An isoleucine in a surface loop, directly beside a cysteine, marked the site on the target, a ferredoxin from Cytophagales. The binder was a helical miniprotein of 63 residues.

Target sequence: MENVIVITSLKDRSIIFSDNEESFLDIFKKEKIQWMNICGGKGKCTTCRMLVVNGSENISKPAEVEERFLFLNRLKPGERLACQAKPIKGRIEIKTPRDYKLPHINYSDD

Starting binder: GPDDPKYDTAAVKNLREMLKSMNYASLLFYKKVVLDHAGDLEPPEVEKKLLIIDRALAERARQ

Co-folded model of the target and the binder:
Amino acid sequence: MENVIVITSLKDRSIIFSDNEESFLDIFKKEKIQWMNICGGKGKCTTCRMLVVNGSENISKPAEVEERFLFLNRLKPGERLACQAKPIKGRIEIKTPRDYKLPHINYSDD
Amino acid sequence: GPDDPKYDTAAVKNLREMLKSMNYASLLFYKKVVLDHAGDLEPPEVEKKLLIIDRALAERARQ
Repeated sequence: MENVIVITSLKDRSIIFSDNEESFLDIFKKEKIQWMNICGGKGKCTTCRMLVVNGSENISKPAEVEERFLFLNRLKPGERLACQAKPIKGRIEIKTPRDYKLPHINYSDD
Repeated sequence: GPDDPKYDTAAVKNLREMLKSMNYASLLFYKKVVLDHAGDLEPPEVEKKLLIIDRALAERARQ
């Protein structure tokens, strides 16, 4: 099974990963992928959201902060925080939430 | 205030680098997101981010 992240909102940009305890946000930074975040990945805000299109079983369990934001209705089912979630194995498909798309980026699902 | 040395960190340098790729519209949008979510951050942290963003906006406006 190939370990791959596919970002469907960015022309199916594909990233091969290993299970090395990196968050999605850390991986995006290494790959020079621009992703909204205002707290710098500290789990204090919900601006680094990603929508999980497929492969949620291949992602780390929700962090306590993610469970709290779900309880408060600040995070929706099917959403994860890129700074907290870690890819574990297999194929994972995600996309950029509409409300956090950057105006200068040409997203493929517009 | 926002120029306090304890808020001039590696995270601030990373923010400046991220903002370099943003045009005027994206900087305005990023500023709106910071303001909308200001309650999640410490006030001096918000002020520092706004200072950085406003300087970037001024730089774009001079072009």

All structures and binding outcomes here were computed, and none was measured. That isoleucine was the target's I38, and the binder's helix 2 lay across it and the surrounding loops, flanked by helices 1 and 3. Each mutant was made from the parent, meaning the best design up to that point, and every mutation was in the binder.

The first mutant was F29P/V34I/L41K. In helix 2, F29 rested against the target's M36, Y100 and P103, and V34 against I38, while L41 in the following loop covered I38 and C39. With these mutations in place, the target was predicted to be engaged far worse than by the parent. No reliable bound structure emerged. Proline inside a helix and a charge in a hydrophobic contact were both plausible causes.

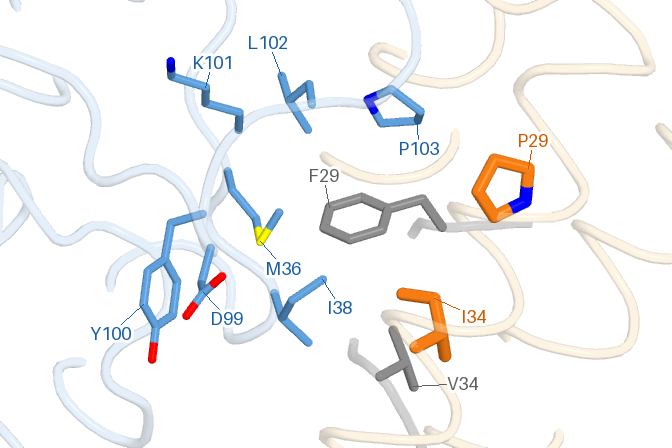
F29P and V34I near the target's M36, I38, Y100 and P103, with old side chains gray, new ones orange and target residues blue. These views use one predicted model apiece and draw its polar contacts as dashes; the description keeps to bonds found in a majority of the models.

V33Y enlarged a helix 2 valine that nestled among the target's M36, T47 and Y100. Predicted engagement of the target by this variant waned. The tyrosine reached only M36, and the binder's S26 left the target's H104 for P103, although the binder's M18 picked up Q34 and L102. The ring was probably too large for the space and shifted the helix.

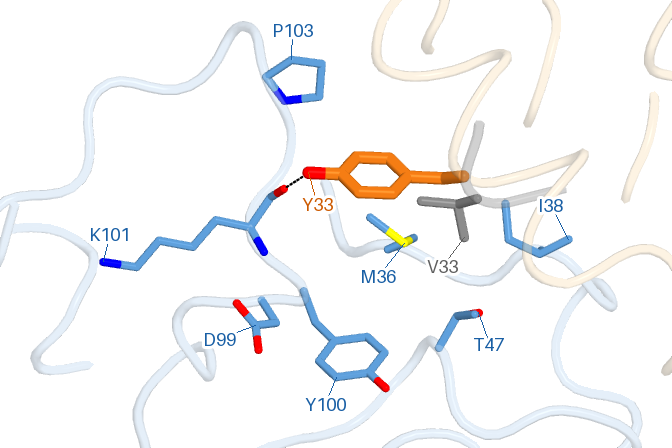
V33Y among the target's M36, T47 and Y100.

E47A removed a charge from helix 3, at a position with no lasting target contact. The sequence containing it was predicted to bind more tightly and became the parent. Alanine made no lasting contact either, so the interface did not explain the gain. Its preference for helices may have steadied the fold.

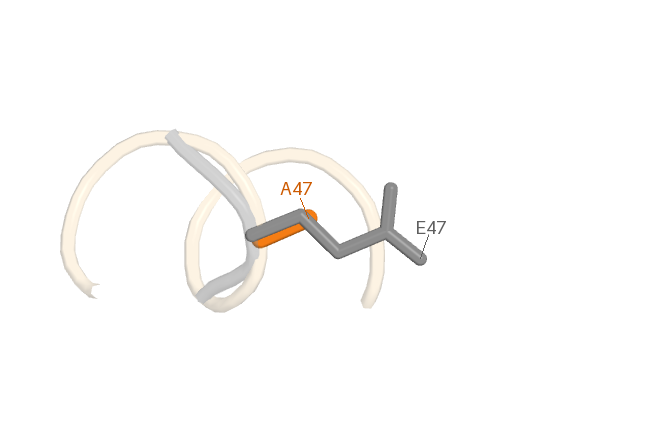
E47A, with no target residue near enough to draw.

In A25Q/D40N/L41H, the original alanine grazed the target's P103, the aspartate lay against K44 and C45 and formed a salt bridge with R74, and the leucine covered I38 and C39. With these changes in place, modelled engagement was far worse than the parent's. The binder could not be placed with confidence. Losing a charge pair while making its hydrophobic neighbor polar may have loosened this end of the interface.

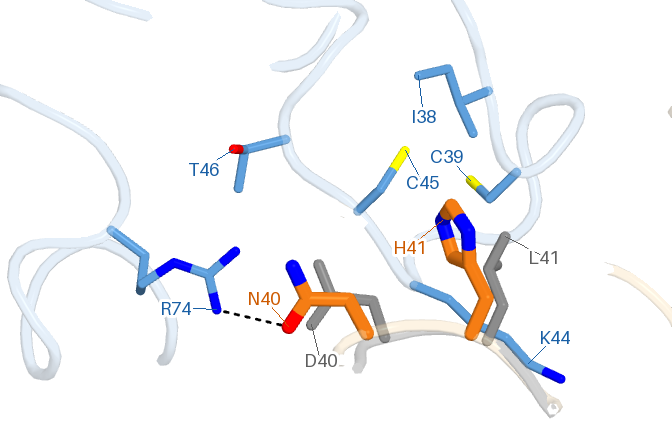
L41H and D40N beside the target's I38, C39, K44, C45 and R74.

S26I replaced a helix 2 serine that sat against the target's H104 and hydrogen-bonded to its backbone and side chain. Computed engagement fell sharply, leaving no trustworthy complex to inspect. Isoleucine has no hydroxyl and branches close to the backbone, so it probably crowded a snug polar spot.

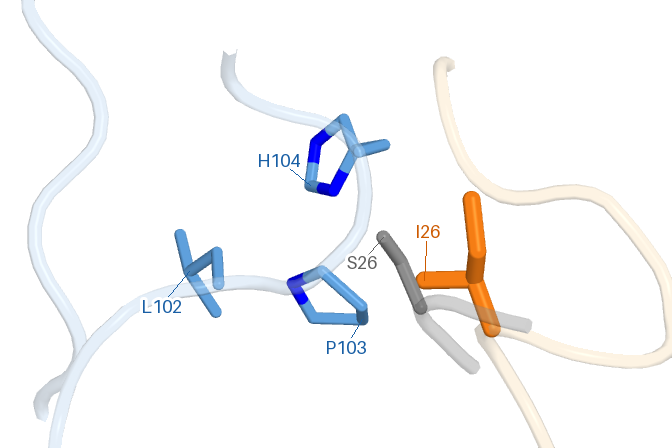
S26I next to the target's L102, P103 and H104.

L41W/E45I altered the leucine on the target's I38 and C39, along with a helix 3 glutamate paired with the target's K44. This sequence was predicted to bind far more loosely, and no dependable arrangement of the chains was found. The bulk of tryptophan, the missing negative charge or both could have been responsible.

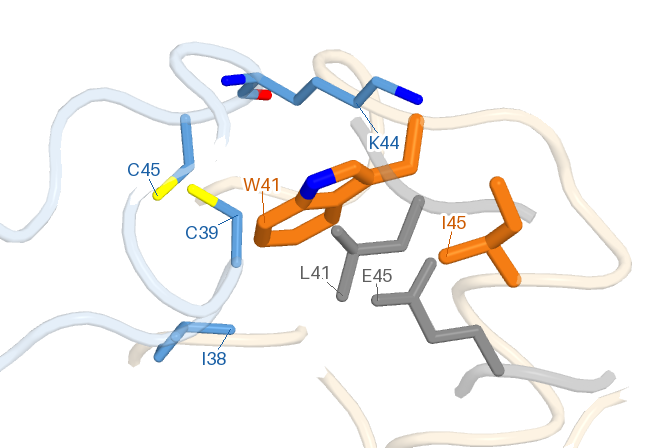
L41W and E45I near the target's I38, C39 and K44.

M18L/A25W changed two lightly involved residues: M18 in helix 1 brushed the target's Q34, W35 and N37, and A25 in helix 2 brushed P103. With the pair in place, the target was predicted to be engaged worse than by the parent. L18 settled against Q34, but W25 found no steady partner, and the binder's F29 and V33 lost the target's Y100. The tryptophan seemingly added bulk for no return, though its effect was not isolated.

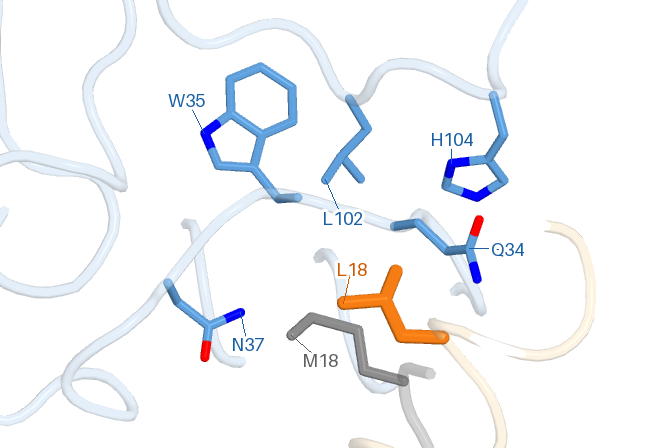
M18L beside the target's Q34, W35 and N37.

Next came S21E/F29L. S21 in helix 1 hydrogen-bonded to the target's Q34 and, through its own backbone, to H104, while F29 lay on M36, Y100 and P103. Predicted engagement persisted about unchanged, and the parent was kept. E21 held only Q34, L29 held only P103, and the binder's S26 let go of H104. New packing by the binder's M18 on Q34 and L102, and by its M22 on P103, may have compensated.

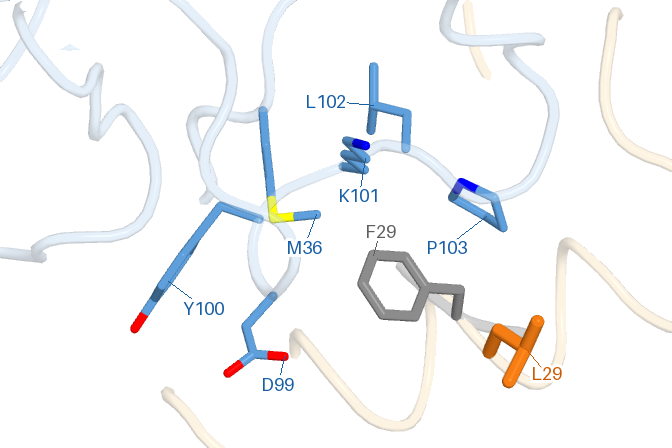
F29L among the target's M36, Y100 and P103.

A10P put proline into helix 1, where alanine had no steady contact with the target. The resulting sequence was predicted to bind about as tightly as the parent and was not carried forward. Proline also found no steady partner. It was probably tolerated because a residue near the start of a helix has little need of the backbone NH that proline lacks.

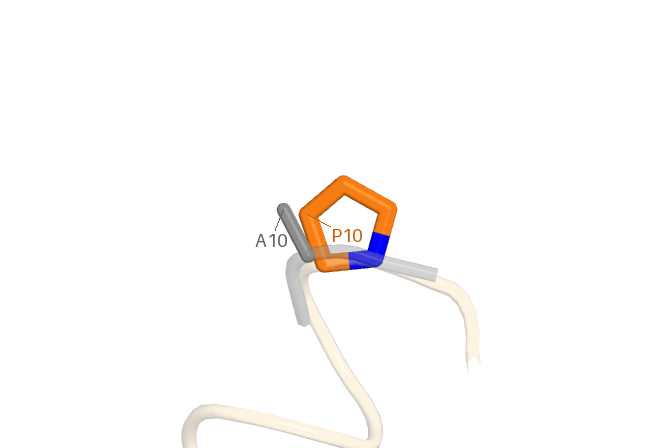
A10P, with no target residue within drawing range.

A10P/L15T/A25K combined that proline with mutations at L15, a helix 1 residue without steady target contact, and A25, which skimmed the target's P103. With all three in place, the target was predicted to be engaged better, and this mutant became the parent. K25 packed against P103, and the binder's N14 gained a hydrogen bond to the target's N37, although F29 and V33 slipped off the target's Y100. Lysine's long methylene chain can lie along a proline ring, and T15 may have let helix 1 resettle. Since A10P alone had changed little, the gain probably needed at least one of the others.

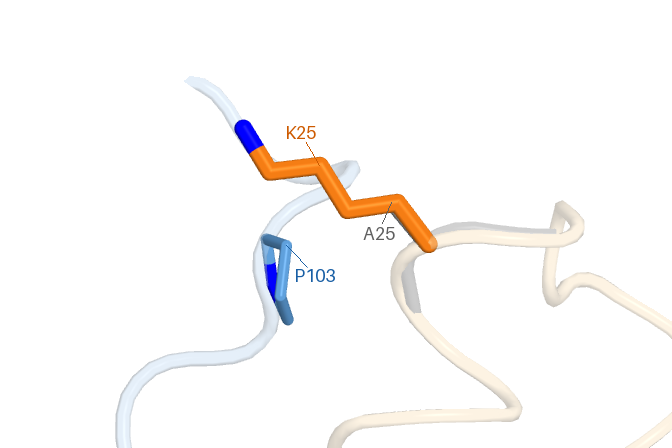
A25K beside the target's P103.

L27A/K49M trimmed a helix 2 leucine with no steady target contact and replaced a helix 3 lysine that hydrogen-bonded to the backbone of the target's I38. Predicted engagement intensified, making this the new parent. M49 only grazed I38, but helix 1 gained contacts: P10 with the target's K42, A11 with C39, and N14 with the backbone of N37. A change in how the helices packed may have brought helix 1 closer, though neither mutation could be credited alone.

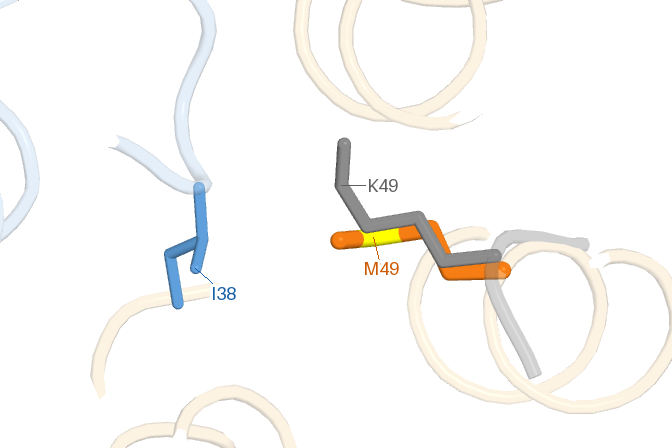
K49M next to the target's I38.

S21L/S26Q/Y30V changed the serines bonded to the target's Q34 and H104, plus a helix 2 tyrosine that lay on M36 and I38 and hydrogen-bonded to the backbone of N37. The sequence containing them was predicted to bind far more loosely. L21 scarcely reached its partners, Q26 touched P103 and H104 without hydrogen bonding, and V30 had no steady contact. The lost polar bonds and the missing ring probably shared the blame.

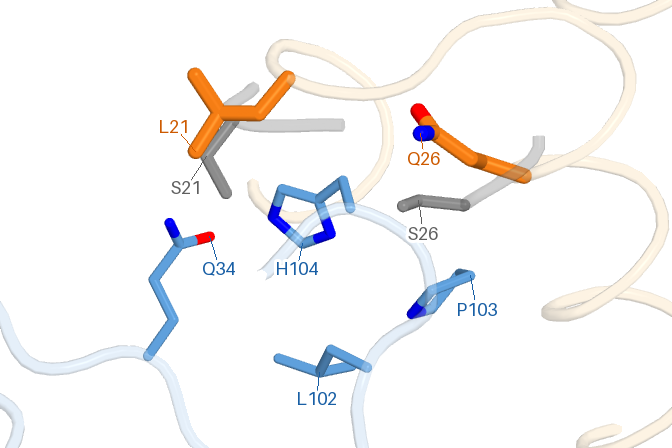
S26Q and S21L near the target's Q34, P103 and H104.

In N14Y/F29H/H37E, the original asparagine hydrogen-bonded to the target's N37 and touched G40, and the phenylalanine covered M36 and P103. The helix 2 histidine lay on I38 and T47 and hydrogen-bonded to Y100. With these mutations in place, computed engagement was far worse than the parent's, and no convincing complex formed. Placing a carboxylate against hydrophobic I38 was one of several possible causes.

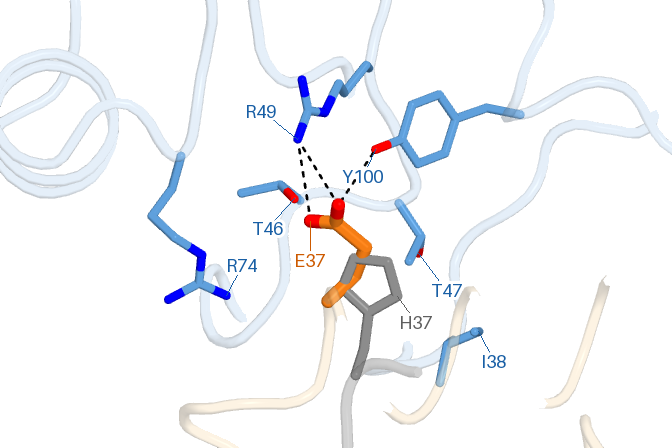
H37E among the target's I38, T47, R74 and Y100.

N14L changed only the helix 1 asparagine, which touched the target's G40 and bonded to the side chain and backbone of N37. Predicted engagement waned steeply. Leucine packed against N37, I38 and G40, and the binder's D40 gained contact with K44, but the hydrogen bonds to N37 were gone. Because leucine and asparagine are similar in size, the polar amide was probably what this stretch of loop required.

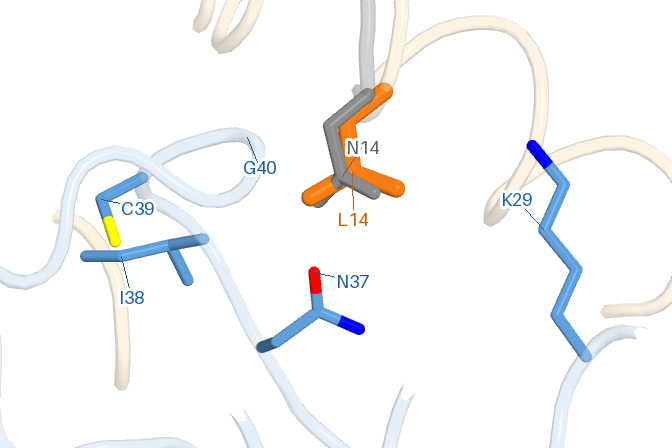
N14L beside the target's N37, I38 and G40.

A11R/S26N/E45K replaced the alanine on the target's C39, the serine bonded to H104 and the glutamate paired with K44. This sequence was expected to bind far more loosely than the parent. R11 made hydrogen bonds to the backbone of I38 and C39, but N26 merely packed against P103 and H104, and K45 put a positive charge beside K44. Repulsion and the lost bonds to H104 plausibly outweighed anything the arginine added.

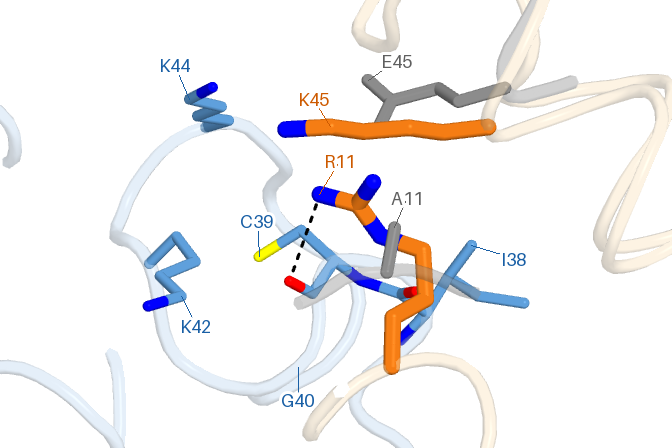
A11R and E45K near the target's I38, C39 and K44.

S21T/L41A/E45Q altered the serine bonded to the target's Q34 and H104, the leucine on I38 and C39, and the glutamate facing K44. With these in place, the target was predicted to be engaged far worse. T21 preserved the serine's hydrogen bonds, whereas A41 and Q45 had no lasting contacts and the binder's D40 left C45. The damage therefore seemed to lie at positions 41 and 45.

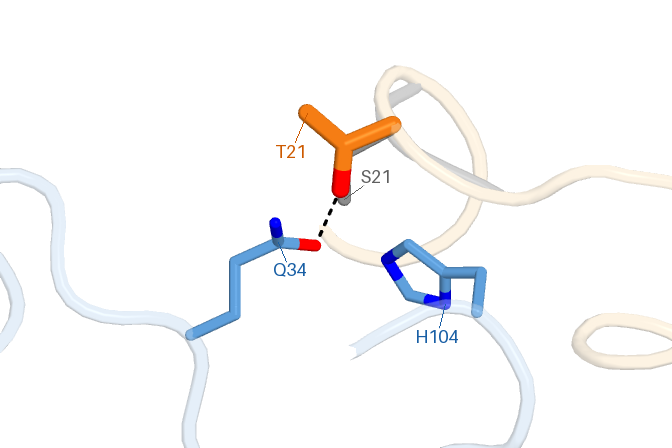
S21T with the target's Q34 and H104.

V34P replaced the helix 2 valine that leaned on the target's I38. Modelled engagement dropped greatly. Proline hardly reached I38, the binder's H37 lost it too, and the salt bridge from E45 to the target's K44 broke, despite new contacts from V33 and D40. Proline in mid-helix interrupts backbone hydrogen bonding, which likely displaced these neighbors.

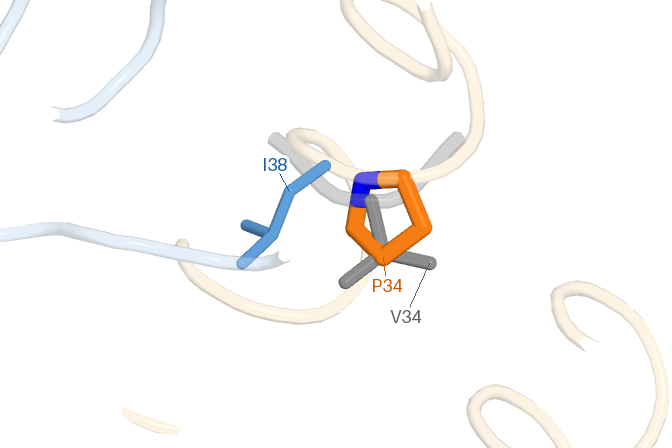
V34P beside the target's I38.

D40S/L41I changed the aspartate that touched the target's C45 and paired with R74, and the leucine on I38 and C39. The sequence containing both was predicted to bind more loosely. S40 kept C45 and hydrogen-bonded to the backbone of K44, while I41 kept only I38. The salt bridge to R74 disappeared, as did that from the binder's E45 to K44, and a neutral hydrogen bond was apparently too little to offset these losses.

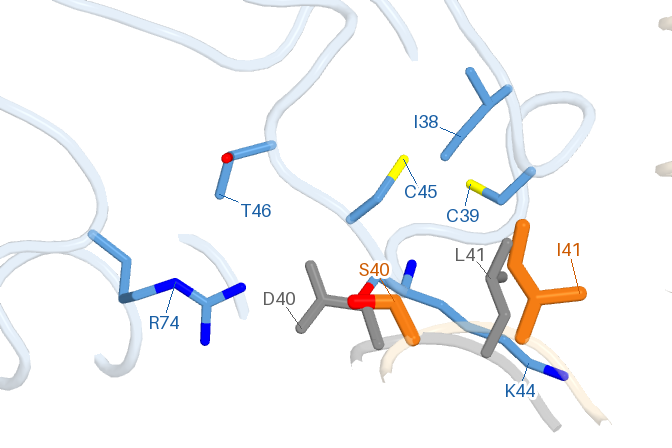
D40S and L41I near the target's I38, C39, K44, C45 and R74.

V34L lengthened the side chain resting on the target's I38. With it in place, the target was predicted to be engaged about as well as by the parent, which was retained. L34 still packed against I38 and the binder's V33 joined it, while H37 and L41 lost that contact. The larger residue seemed simply to redistribute the packing.

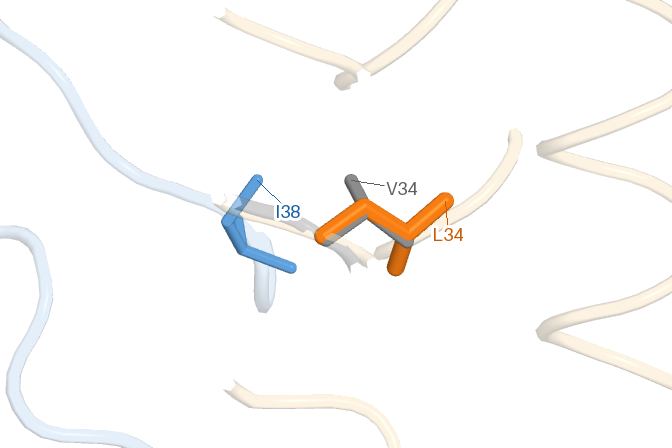
V34L next to the target's I38.

The best design overall was the parent established by L27A/K49M. It carried A10P/L15T/A25K/L27A/E47A/K49M, had a confidently modelled interface, and was predicted to bind far better than the starting binder.

Final binder: GPDDPKYDTPAVKNTREMLKSMNYKSALFYKKVVLDHAGDLEPPEVAKMLLIIDRALAERARQ

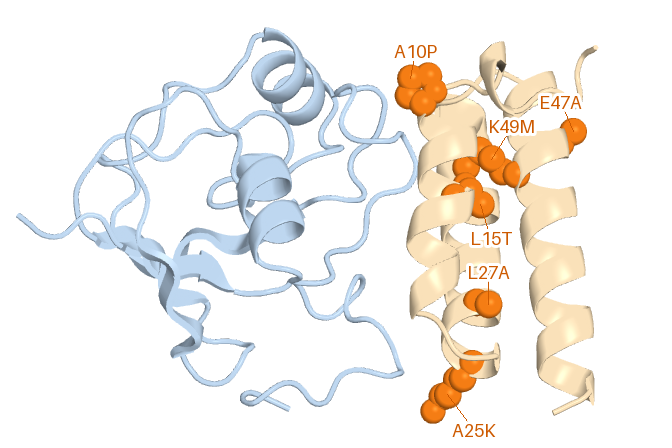
The whole final complex, with the target pale blue, the binder pale orange and side chains that differ from the start as orange spheres.

For this target, the predictions favored a hydrophobic center with polar anchors around it. The binder's F29, Y30, V33, V34, H37 and L41 covered the target's M36, I38, C39, T47 and P103. Position 33 suited a small side chain, position 34 accepted valine or leucine, and position 29 tolerated leucine alongside S21E. Every mutant that changed Y30, H37 or L41 fared worse, though each carried other mutations too.

Around that center, the clearest preferences were for asparagine at binder position 14, facing the target's N37, and serine at 26, facing H104. Combined mutants also pointed to a hydrogen-bonding side chain at 21 for Q34, and to acids at 40 and 45 for R74 and K44. The predictions disfavored proline within helix 2, a bulky ring at 33, hydrophobic replacements at 14 or 26 and, probably, positive charge beside the target's K44. The predicted gains all came from mutants that left these central residues and anchors intact and changed positions at or beyond the edge of the interface.